Designing an antibody Fv against a Streptomyces SH3 domain-containing protein

A phenylalanine in a loop marks the site on this target, an SH3 domain-containing protein from Streptomyces. The starting antibody meets it with both variable domains, VH and VL. Every structure and binding outcome described here comes from computational prediction, not measurement.

Target sequence: MKSVVRRRGAIVAALSAGALALATGNASAANALIHVTSGAGAGVYNTTHTRFGKVGIPDLGFGDAIVADCWDRGDNLSNHGNVWYHTVSERYTAGTGQELFVTGWTYGAYVDGNEAFHSGDIPEC

Starting design: VH: QVQLVQSGAEVKKPGASVKVSCKAFGYTFTKYYMHWVRQAPGQGLEWVGWINPRIGNTRYAQKFQGRVTMTRDTSISTAYMELSRLRSDDTAVYYCARNVRKYSINAFGYWGQGTMVTVSS VL: DIQMTQSPSSVSASVGDRVTIACQASQSLYKYLNWYQQRPGKAPQLLIYKASTLHSGVPSRFSGSGSGTDFTLTINSLQPEDFATYYCQQFVTIPATFGGGTKLEIK

Here is the predicted structure of the unmutated complex.
Amino acid sequence: MKSVVRRRGAIVAALSAGALALATGNASAANALIHVTSGAGAGVYNTTHTRFGKVGIPDLGFGDAIVADCWDRGDNLSNHGNVWYHTVSERYTAGTGQELFVTGWTYGAYVDGNEAFHSGDIPEC
Amino acid sequence: QVQLVQSGAEVKKPGASVKVSCKAFGYTFTKYYMHWVRQAPGQGLEWVGWINPRIGNTRYAQKFQGRVTMTRDTSISTAYMELSRLRSDDTAVYYCARNVRKYSINAFGYWGQGTMVTVSS
Amino acid sequence: DIQMTQSPSSVSASVGDRVTIACQASQSLYKYLNWYQQRPGKAPQLLIYKASTLHSGVPSRFSGSGSGTDFTLTINSLQPEDFATYYCQQFVTIPATFGGGTKLEIK
């Protein structure tokens, strides 16, 4: 019997080798490393609503990455949807190479075009 | 009421290992990071590392890399810190601490009572 | 590593006084500077996070300010229970680091 386990960042048999098939779920149990593939520039915000401002670290650009642990609904920017990633850390891979642990919210469309959301890589908050 | 309850004091000889436990109450254990911070007698505070209990991944301060292992058991809402190859300058109170809010890992809002680890020959 | 420098290392004051404690970081923390109080023999307790946000249950006589590299904790109208050691702390980069502490003593 063959089991297929779907999870972020690796393939795991959910249980012992002879026992379990794991169907795809609606949410991942893991933090995701999400590469910034949009050219729009992703700001890190205090909430999922932009009126409360950015946290004050540099916007993430193409080639940077975030570590996210869940998604939630918020502002719909320029009609690109309402999906926001809760951002645990920021990796400025295309620039300084530094990782910052400044928690905030990034607009999924401006990070990776909502790919992590559509793939189920992180759970709803 | 968030509460973190740590295991009791330990006396160890140099070269031994110690494993400190931190049992969590009053919140969903897997939704918050657990940090470990130590304080040598009469000294300031030193961060050791953190664990994300949901998936078990960790980050350690470089000076502890290779000697510290942080683990957890989600079935009993308990985090562990093991420090090996102990030496006299590891003598300290070891604290577990949870982040202040679910989505803010930078600040340590709730602390265990501390576990004194004494390393003496 | 981000170095955190507190001043003064100790201060003597009387009940009712206003005290300020400074913390300087070796690089920008933006607003992500936290303050803790530690009474003798007790675990630290969070007072302020994100430079100026009071933690739940912290009296309003405590306030924080600053951004970038320079931060201040202010205690207005000192009370007897405020005589303790105070630490600033960052976790913008790994490792998280603390200031050396400021011991606030009764005059």
């Amino acid at each position: 019997m063959k089991s297929v386990v779907r999870r972020r960042g690796a393939i795991v048999a959910a249980l012992s080798a002879g026992a379990l098939a794991l169907a795809t779920g609606n949410a991942s149990a893991a933090n995701a490393l999400i590469h910034v593939t949009s050219g729009a520039g992703a700001g890190v915000y205090n909430t999922t609503h932009t009126r409360f401002g950015k946290v004050g670290i540099p916007d993430l650009g193409f080639g940077d990455a975030i570590v996210a642990d869940c998604w939630d609904r918020g502002d719909n920017l320029s009609n690109h949807g309402n999906v926001w990633y809760h951002t645990v850390s920021e990796r400025y891979t295309a620039g300084t190479g530094q990782e910052l642990f400044v928690t905030g919210w990034t607009y999924g469309a401006y990070v990776d075009g909502n790919e992590a959301f559509h793939s189920g890589d992180i759970p709803e908050c | 009421q968030v509460q973190l309850v740590q295991s009791g004091a330990e006396v160890k000889k140099p070269g031994a290992s110690v494993k400190v436990s931190c049992k969590a109450f009053g919140y969903t254990f897997t939704k918050y990071y657990m940090h470990w911070v130590r304080q040598a007698p009469g000294q300031g505070l030193e961060w050791v590392g953190w664990i994300n209990p949901r998936i078990g991944n960790t980050r350690y301060a470089q000076k502890f890399q290779g000697r510290v292992t942080m683990t957890r058991d989600t079935s009993i809402s308990t985090a562990y810190m093991e420090l090996s190859r102990l030496r006299s300058d590891d003598t300290a109170v070891y604290y577990c601490a949870r982040n202040v809010r679910k989505y803010s890992i930078n600040a340590f809002g709730y602390w265990g009572q501390g576990t004194m680890v004494t390393v003496s020959s | 590593d981000i170095q955190m420098t507190q001043s003064p290392s100790s201060v003597s004051a009387s009940v009712g006084d206003r005290v300020t404690i400074a913390c300087q970081a070796s690089q920008s923390l933006y607003k992500y500077l936290n303050w803790y109080q530690q009474r003798p023999g007790k675990a630290p307790q969070l007072l302020i996070y994100k430079a100026s946000t009071l933690h739940s249950g912290v009296p309003s006589r405590f306030s924080g300010s600053g951004s970038g590299t320079d931060f201040t904790l202010t205690i207005n109208s000192l009370q007897p229970e405020d005589f303790a050691t105070y630490y600033c702390q960052q976790f913008v980069t790994i490792p998280a680091t603390f200031g050396g502490g400021t011991k606030l003593e009764i005059k």

Numbering runs sequentially along each chain and follows no antibody scheme. Each candidate is compared with the reference, the best design up to that point.

1. VH Y103 in CDR-H3 rests against target C70, H86, W105 and C125, and its backbone hydrogen-bonds to H86 and T103. VL V92 in CDR-L3 contacts target V102 and shares a backbone hydrogen bond with F101. Would VH Y103→R with VL V92→I give a better binder? Result: Yes, a better predicted binder, and the new reference. The arginine trades the tyrosine's contacts for a salt bridge to target D69, while the isoleucine keeps the valine's. The charge pair is a plausible cause, though neither mutation is tested alone.

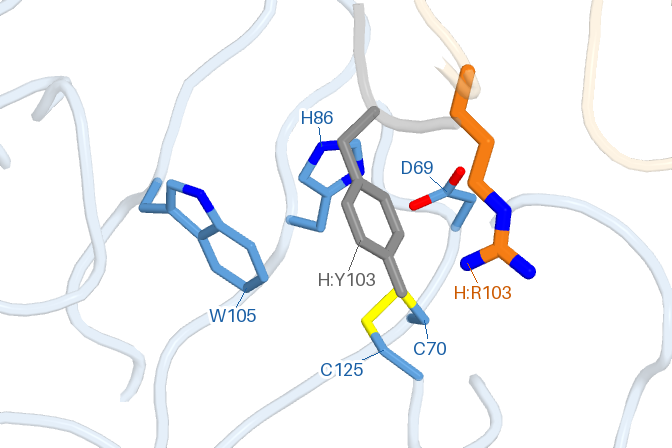
VH Y103→R, old side chain gray and new orange, with target D69, C70, H86, W105 and C125 in blue. The close-ups each come from a single predicted structure, whose polar contacts are dashed; the discussion ignores those that don't recur across predictions.

2. VH N52 in CDR-H2 grazes target N31, VL Y32 in CDR-L1 lies against target V102, and VL I94 in CDR-L3 against target F101. Do VH N52→D, VL Y32→P and VL I94→L make the binder better or worse? Result: Worse, by prediction, so the reference stands. Aspartate and leucine preserve the old contacts, but proline hardly reaches target V102. Lost packing or a constrained loop may be responsible, although the three effects cannot be separated.

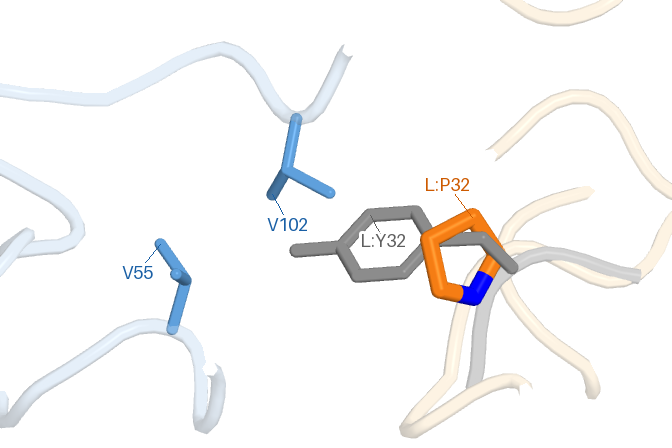
VL Y32→P beside target V55 and V102.

3. VH N57 in CDR-H2 only brushes target N31. Is VH N57→E predicted to improve on the reference? Result: Yes, an improvement, and it is carried forward. The glutamate has the same faint contact, and VH R54 loses a hydrogen bond to the backbone of target A29. The contacts do not explain the gain.

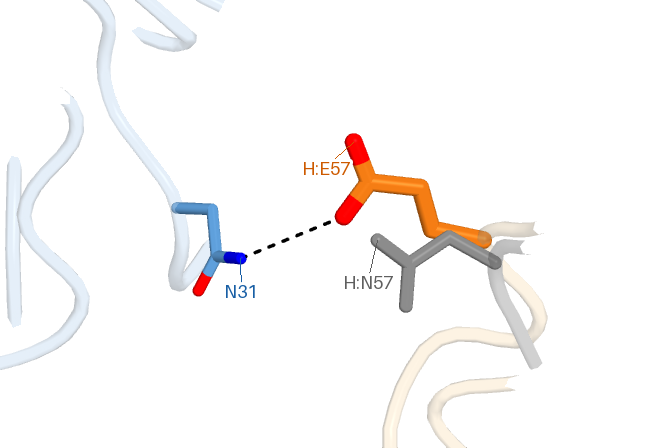
VH N57→E beside target N31.

4. VH I55 in CDR-H2 skims target A30 and N31. VH R103 pairs with target D69 and leans on C70 and H86, while VL Y30 in CDR-L1 covers target I57 and P58. How do VH I55→L, VH R103→L and VL Y30→R affect binding strength? Result: Predicted strength falls sharply, and the reference stays. VH L55 fits more closely, and VL R30 hydrogen-bonds to the backbone of target G56. However, VH L103 merely grazes target N46 and T103, and VH R54 loses its bond to target N31. Leucine cannot form the salt bridge, which likely contributes to the combined loss.

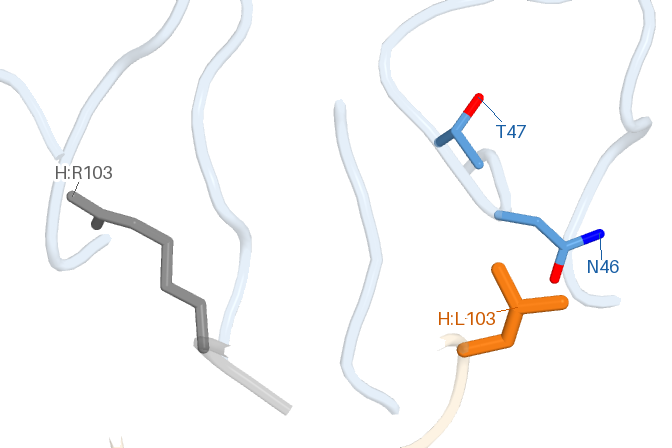
VH R103→L near target N46 and T47, with the old binder overlaid on the new pose.

5. VL Q27 in CDR-L1 lightly touches target Q98. Would VL Q27→S outcompete the reference? Result: Plausibly not; they are evenly matched in prediction, and the glutamine stays. The shorter serine makes no lasting target contact, suggesting that this position contributes little here.

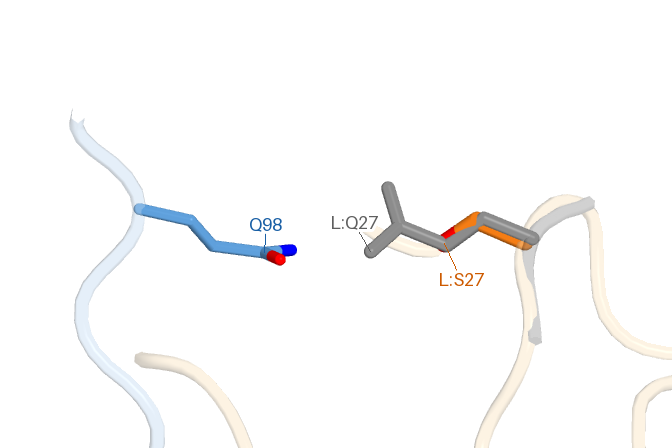
VL Q27→S beside target Q98.

6. VH Y33 in CDR-H1 makes glancing contact with target N31 and V88. Would ordering VH Y33→E give a better binder? Result: No, a worse predicted binder, which is set aside. The glutamate finds no stable partner on the target. The aromatic ring may help shape the binding surface in a way a charged side chain cannot.

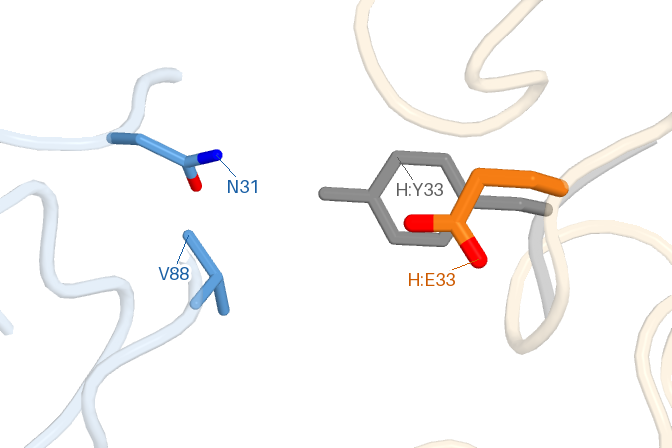
VH Y33→E beside target N31 and V88.

7. VH R54 in CDR-H2 hydrogen-bonds to target N31. Does VH R54→S turn this into a better or a worse binder? Result: A far worse one in prediction, so the arginine remains. Serine makes no persistent contact, and is probably too small to span the gap to the target.

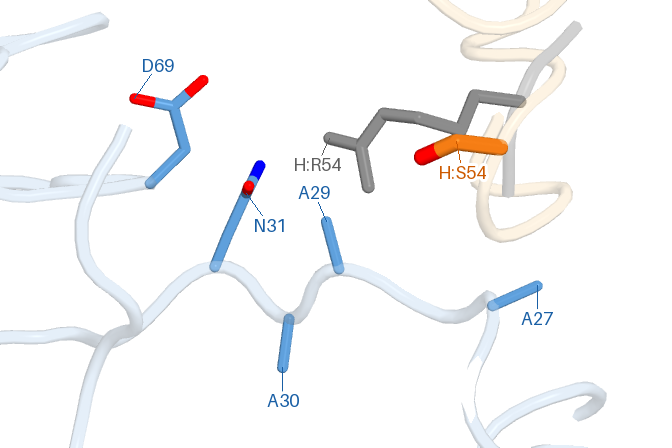
VH R54→S with target A27, A29, A30, N31 and D69.

8. The reference still has VH R54 bonded to target N31. Is VH R54→W predicted to be an improvement? Result: No, roughly equal, and the reference is unchanged. Tryptophan just brushes target N26, and VH N106 loses its hydrogen bond to the backbone of target F101. Since tryptophan is tolerated and serine is not, bulk may matter more here than the bond to target N31.

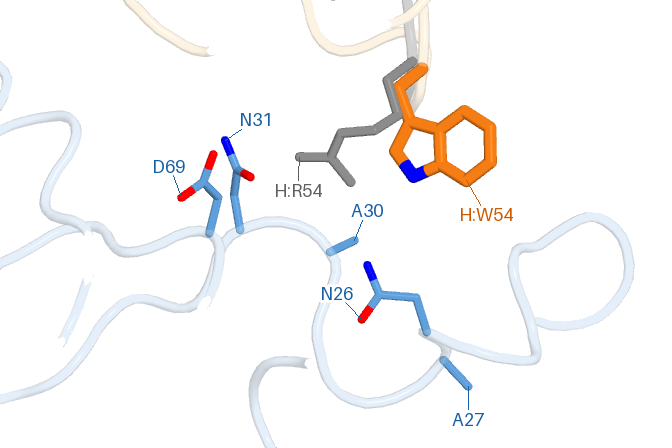
VH R54→W with target N26, A27, A30, N31 and D69.

9. VH E57 grazes target N31, and VL F91 in CDR-L3 grazes target F101. VL Y32 hydrogen-bonds to the backbone of target V55 and rests on V102. What do VH E57→D, VL Y32→S and VL F91→Y do to binding strength? Result: Computed strength is about the same, and none is adopted. The two conservative mutations keep their faint contacts, serine scarcely reaches target V102, and VH N106 again loses its bond. The ring of VL Y32 thus seems dispensable, unless the other mutations compensate.

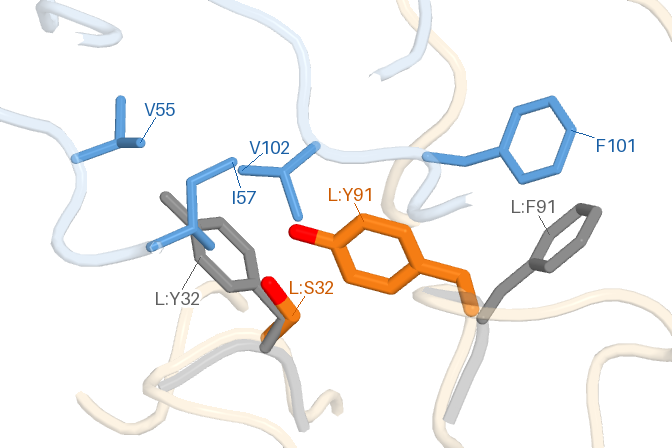
VL Y32→S and VL F91→Y with target V55, I57, F101 and V102.

10. VH I105 in CDR-H3 sits against target V88 and F101. Would VH I105→P outcompete the reference? Result: Yes, it is predicted to, and it becomes the reference. Proline keeps both hydrophobic contacts, and VL Q27 gains a hydrogen bond to target Q98. Because proline restricts the backbone, it may hold CDR-H3 in a shape that suits the site.

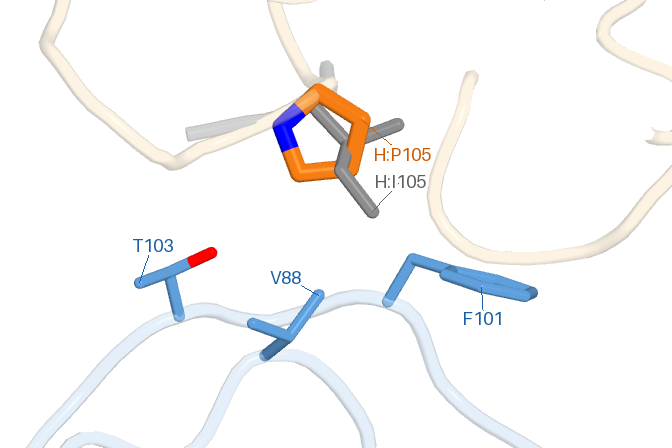
VH I105→P with target V88, F101 and T103.

11. VH S104 in CDR-H3 nestles against target T103 and hydrogen-bonds to it. Would VH S104→L give a better binder? Result: No, a much worse predicted binder, and the serine is kept. Leucine makes only marginal contact with target T103. Neighbouring VH R103 gains a backbone bond to that threonine but loses its salt bridge to target D69 and its contact with C70. A larger side chain without a hydroxyl probably displaces the loop.

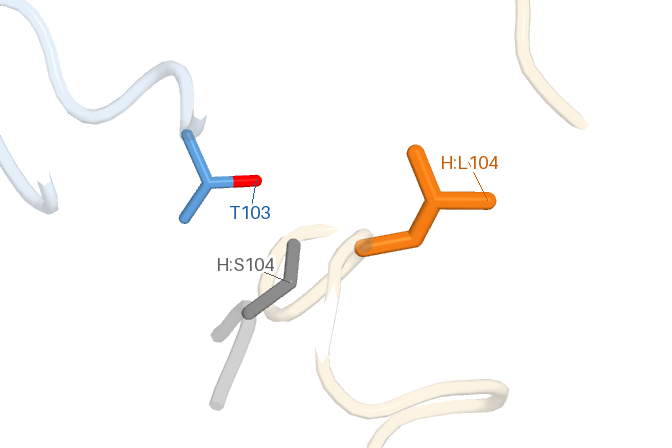
VH S104→L near target T103, with the old binder overlaid on the new pose.

12. VH Y33 still lies at the fringe of target N31 and V88. Does VH Y33→K make the binder better or worse? Result: Far worse, as modelled, so the tyrosine stays. Lysine holds no target contact, VH R103 slips off target C70 and H86, and VH S104 loses its packing against target T103. With both charges disfavoured, the ring's likely role is to support the nearby loops.

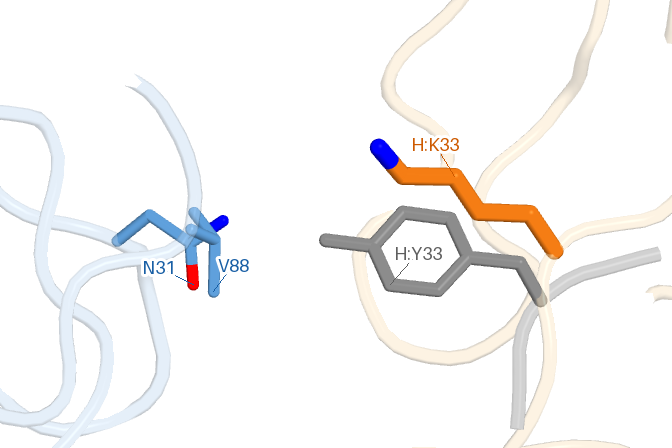
VH Y33→K beside target N31 and V88.

13. VH N106 in CDR-H3 now only skims target F101. Is VH N106→G predicted to improve on the reference? Result: No, a step backward, and the reference holds. Glycine does not engage the target. VH W50 settles against target F101, but VH R103 loses its contacts with target D69 and C70. In this setting, glycine's flexibility may unsettle the loop that presents the arginine.

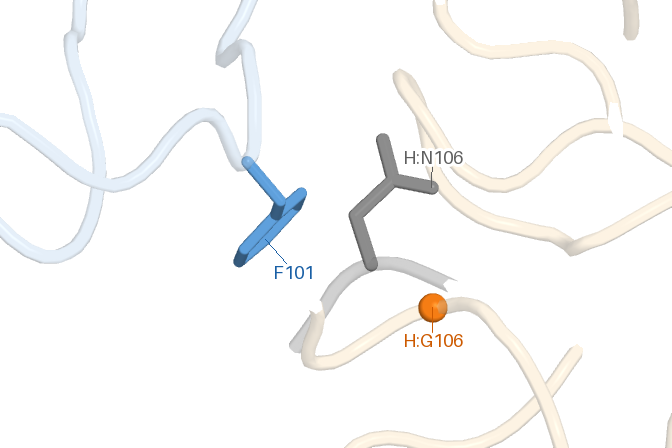
VH N106→G beside target F101.

14. VH N99 in CDR-H3 has no regular target contact, while VH N106 and VL F91 both brush target F101. How do VH N99→S, VH N106→G and VL F91→S affect binding strength? Result: Predicted strength increases, and all three are carried forward. Of the new residues, only VL S91 touches the target, faintly, at F101. Elsewhere, VH W50 meets target F101, VH R54 forms a salt bridge with target D69, and VL Y32 packs against target V55, while contacts from VH I55 to target A30 and VH P105 to target V88 disappear. The smaller side chains may together let the interface resettle. Since the glycine alone is unfavourable, the gain appears to need one or both serines.

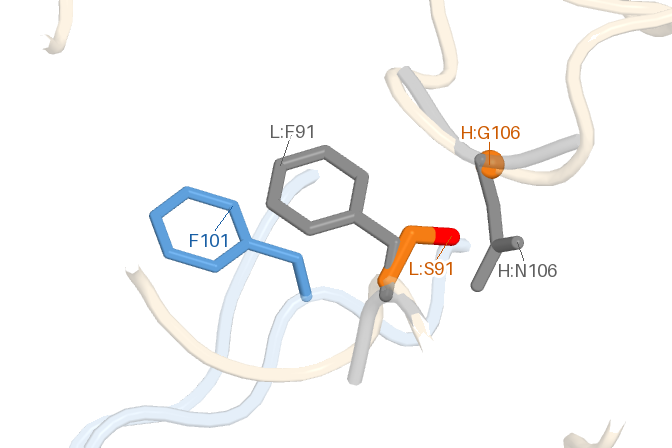
VL F91→S and VH N106→G beside target F101.

Candidate 14 is the best design overall, predicted to bind far better than the start, with a confidently modelled interface. It carries VH N57→E, N99→S, Y103→R, I105→P and N106→G, plus VL F91→S and V92→I.

Final design: VH: QVQLVQSGAEVKKPGASVKVSCKAFGYTFTKYYMHWVRQAPGQGLEWVGWINPRIGETRYAQKFQGRVTMTRDTSISTAYMELSRLRSDDTAVYYCARSVRKRSPGAFGYWGQGTMVTVSS VL: DIQMTQSPSSVSASVGDRVTIACQASQSLYKYLNWYQQRPGKAPQLLIYKASTLHSGVPSRFSGSGSGTDFTLTINSLQPEDFATYYCQQSITIPATFGGGTKLEIK

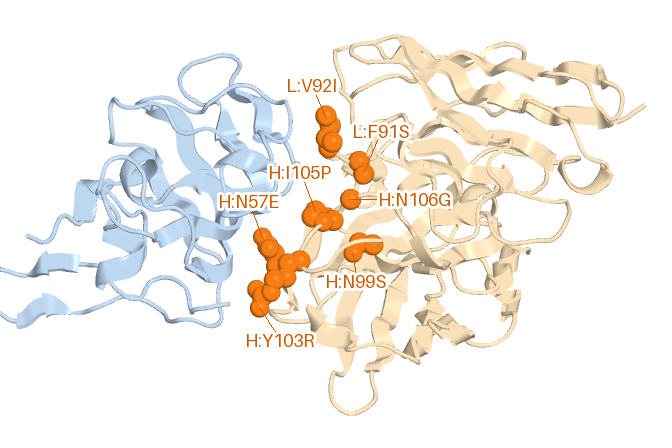
The final complex, target pale blue and binder pale orange, with side chains that differ from the start as orange spheres.

The predictions favour a binder that surrounds target F101 with nonpolar side chains, here VH W50, VH P105 and VL I94. VL I92 bonds to that phenylalanine's backbone and covers target L100 and V102, while VL Y30 and Y32 extend the packing to target V55, I57 and P58. Arginines suit the target's acidic residues: VH R103 and R54 pair with D69, and VH R59 with E99. The predictions also favour a small hydroxyl side chain at VH 104, a large residue at VH 54, tyrosine at VH 33 and, for unclear reasons, glutamate at VH 57.

They disfavour either charge at VH 33, serine at VH 54, leucine at VH 104, and glycine at VH 106 on its own. Leucine at VH 103 and proline at VL 32 are also suspect, though each is seen only alongside other mutations.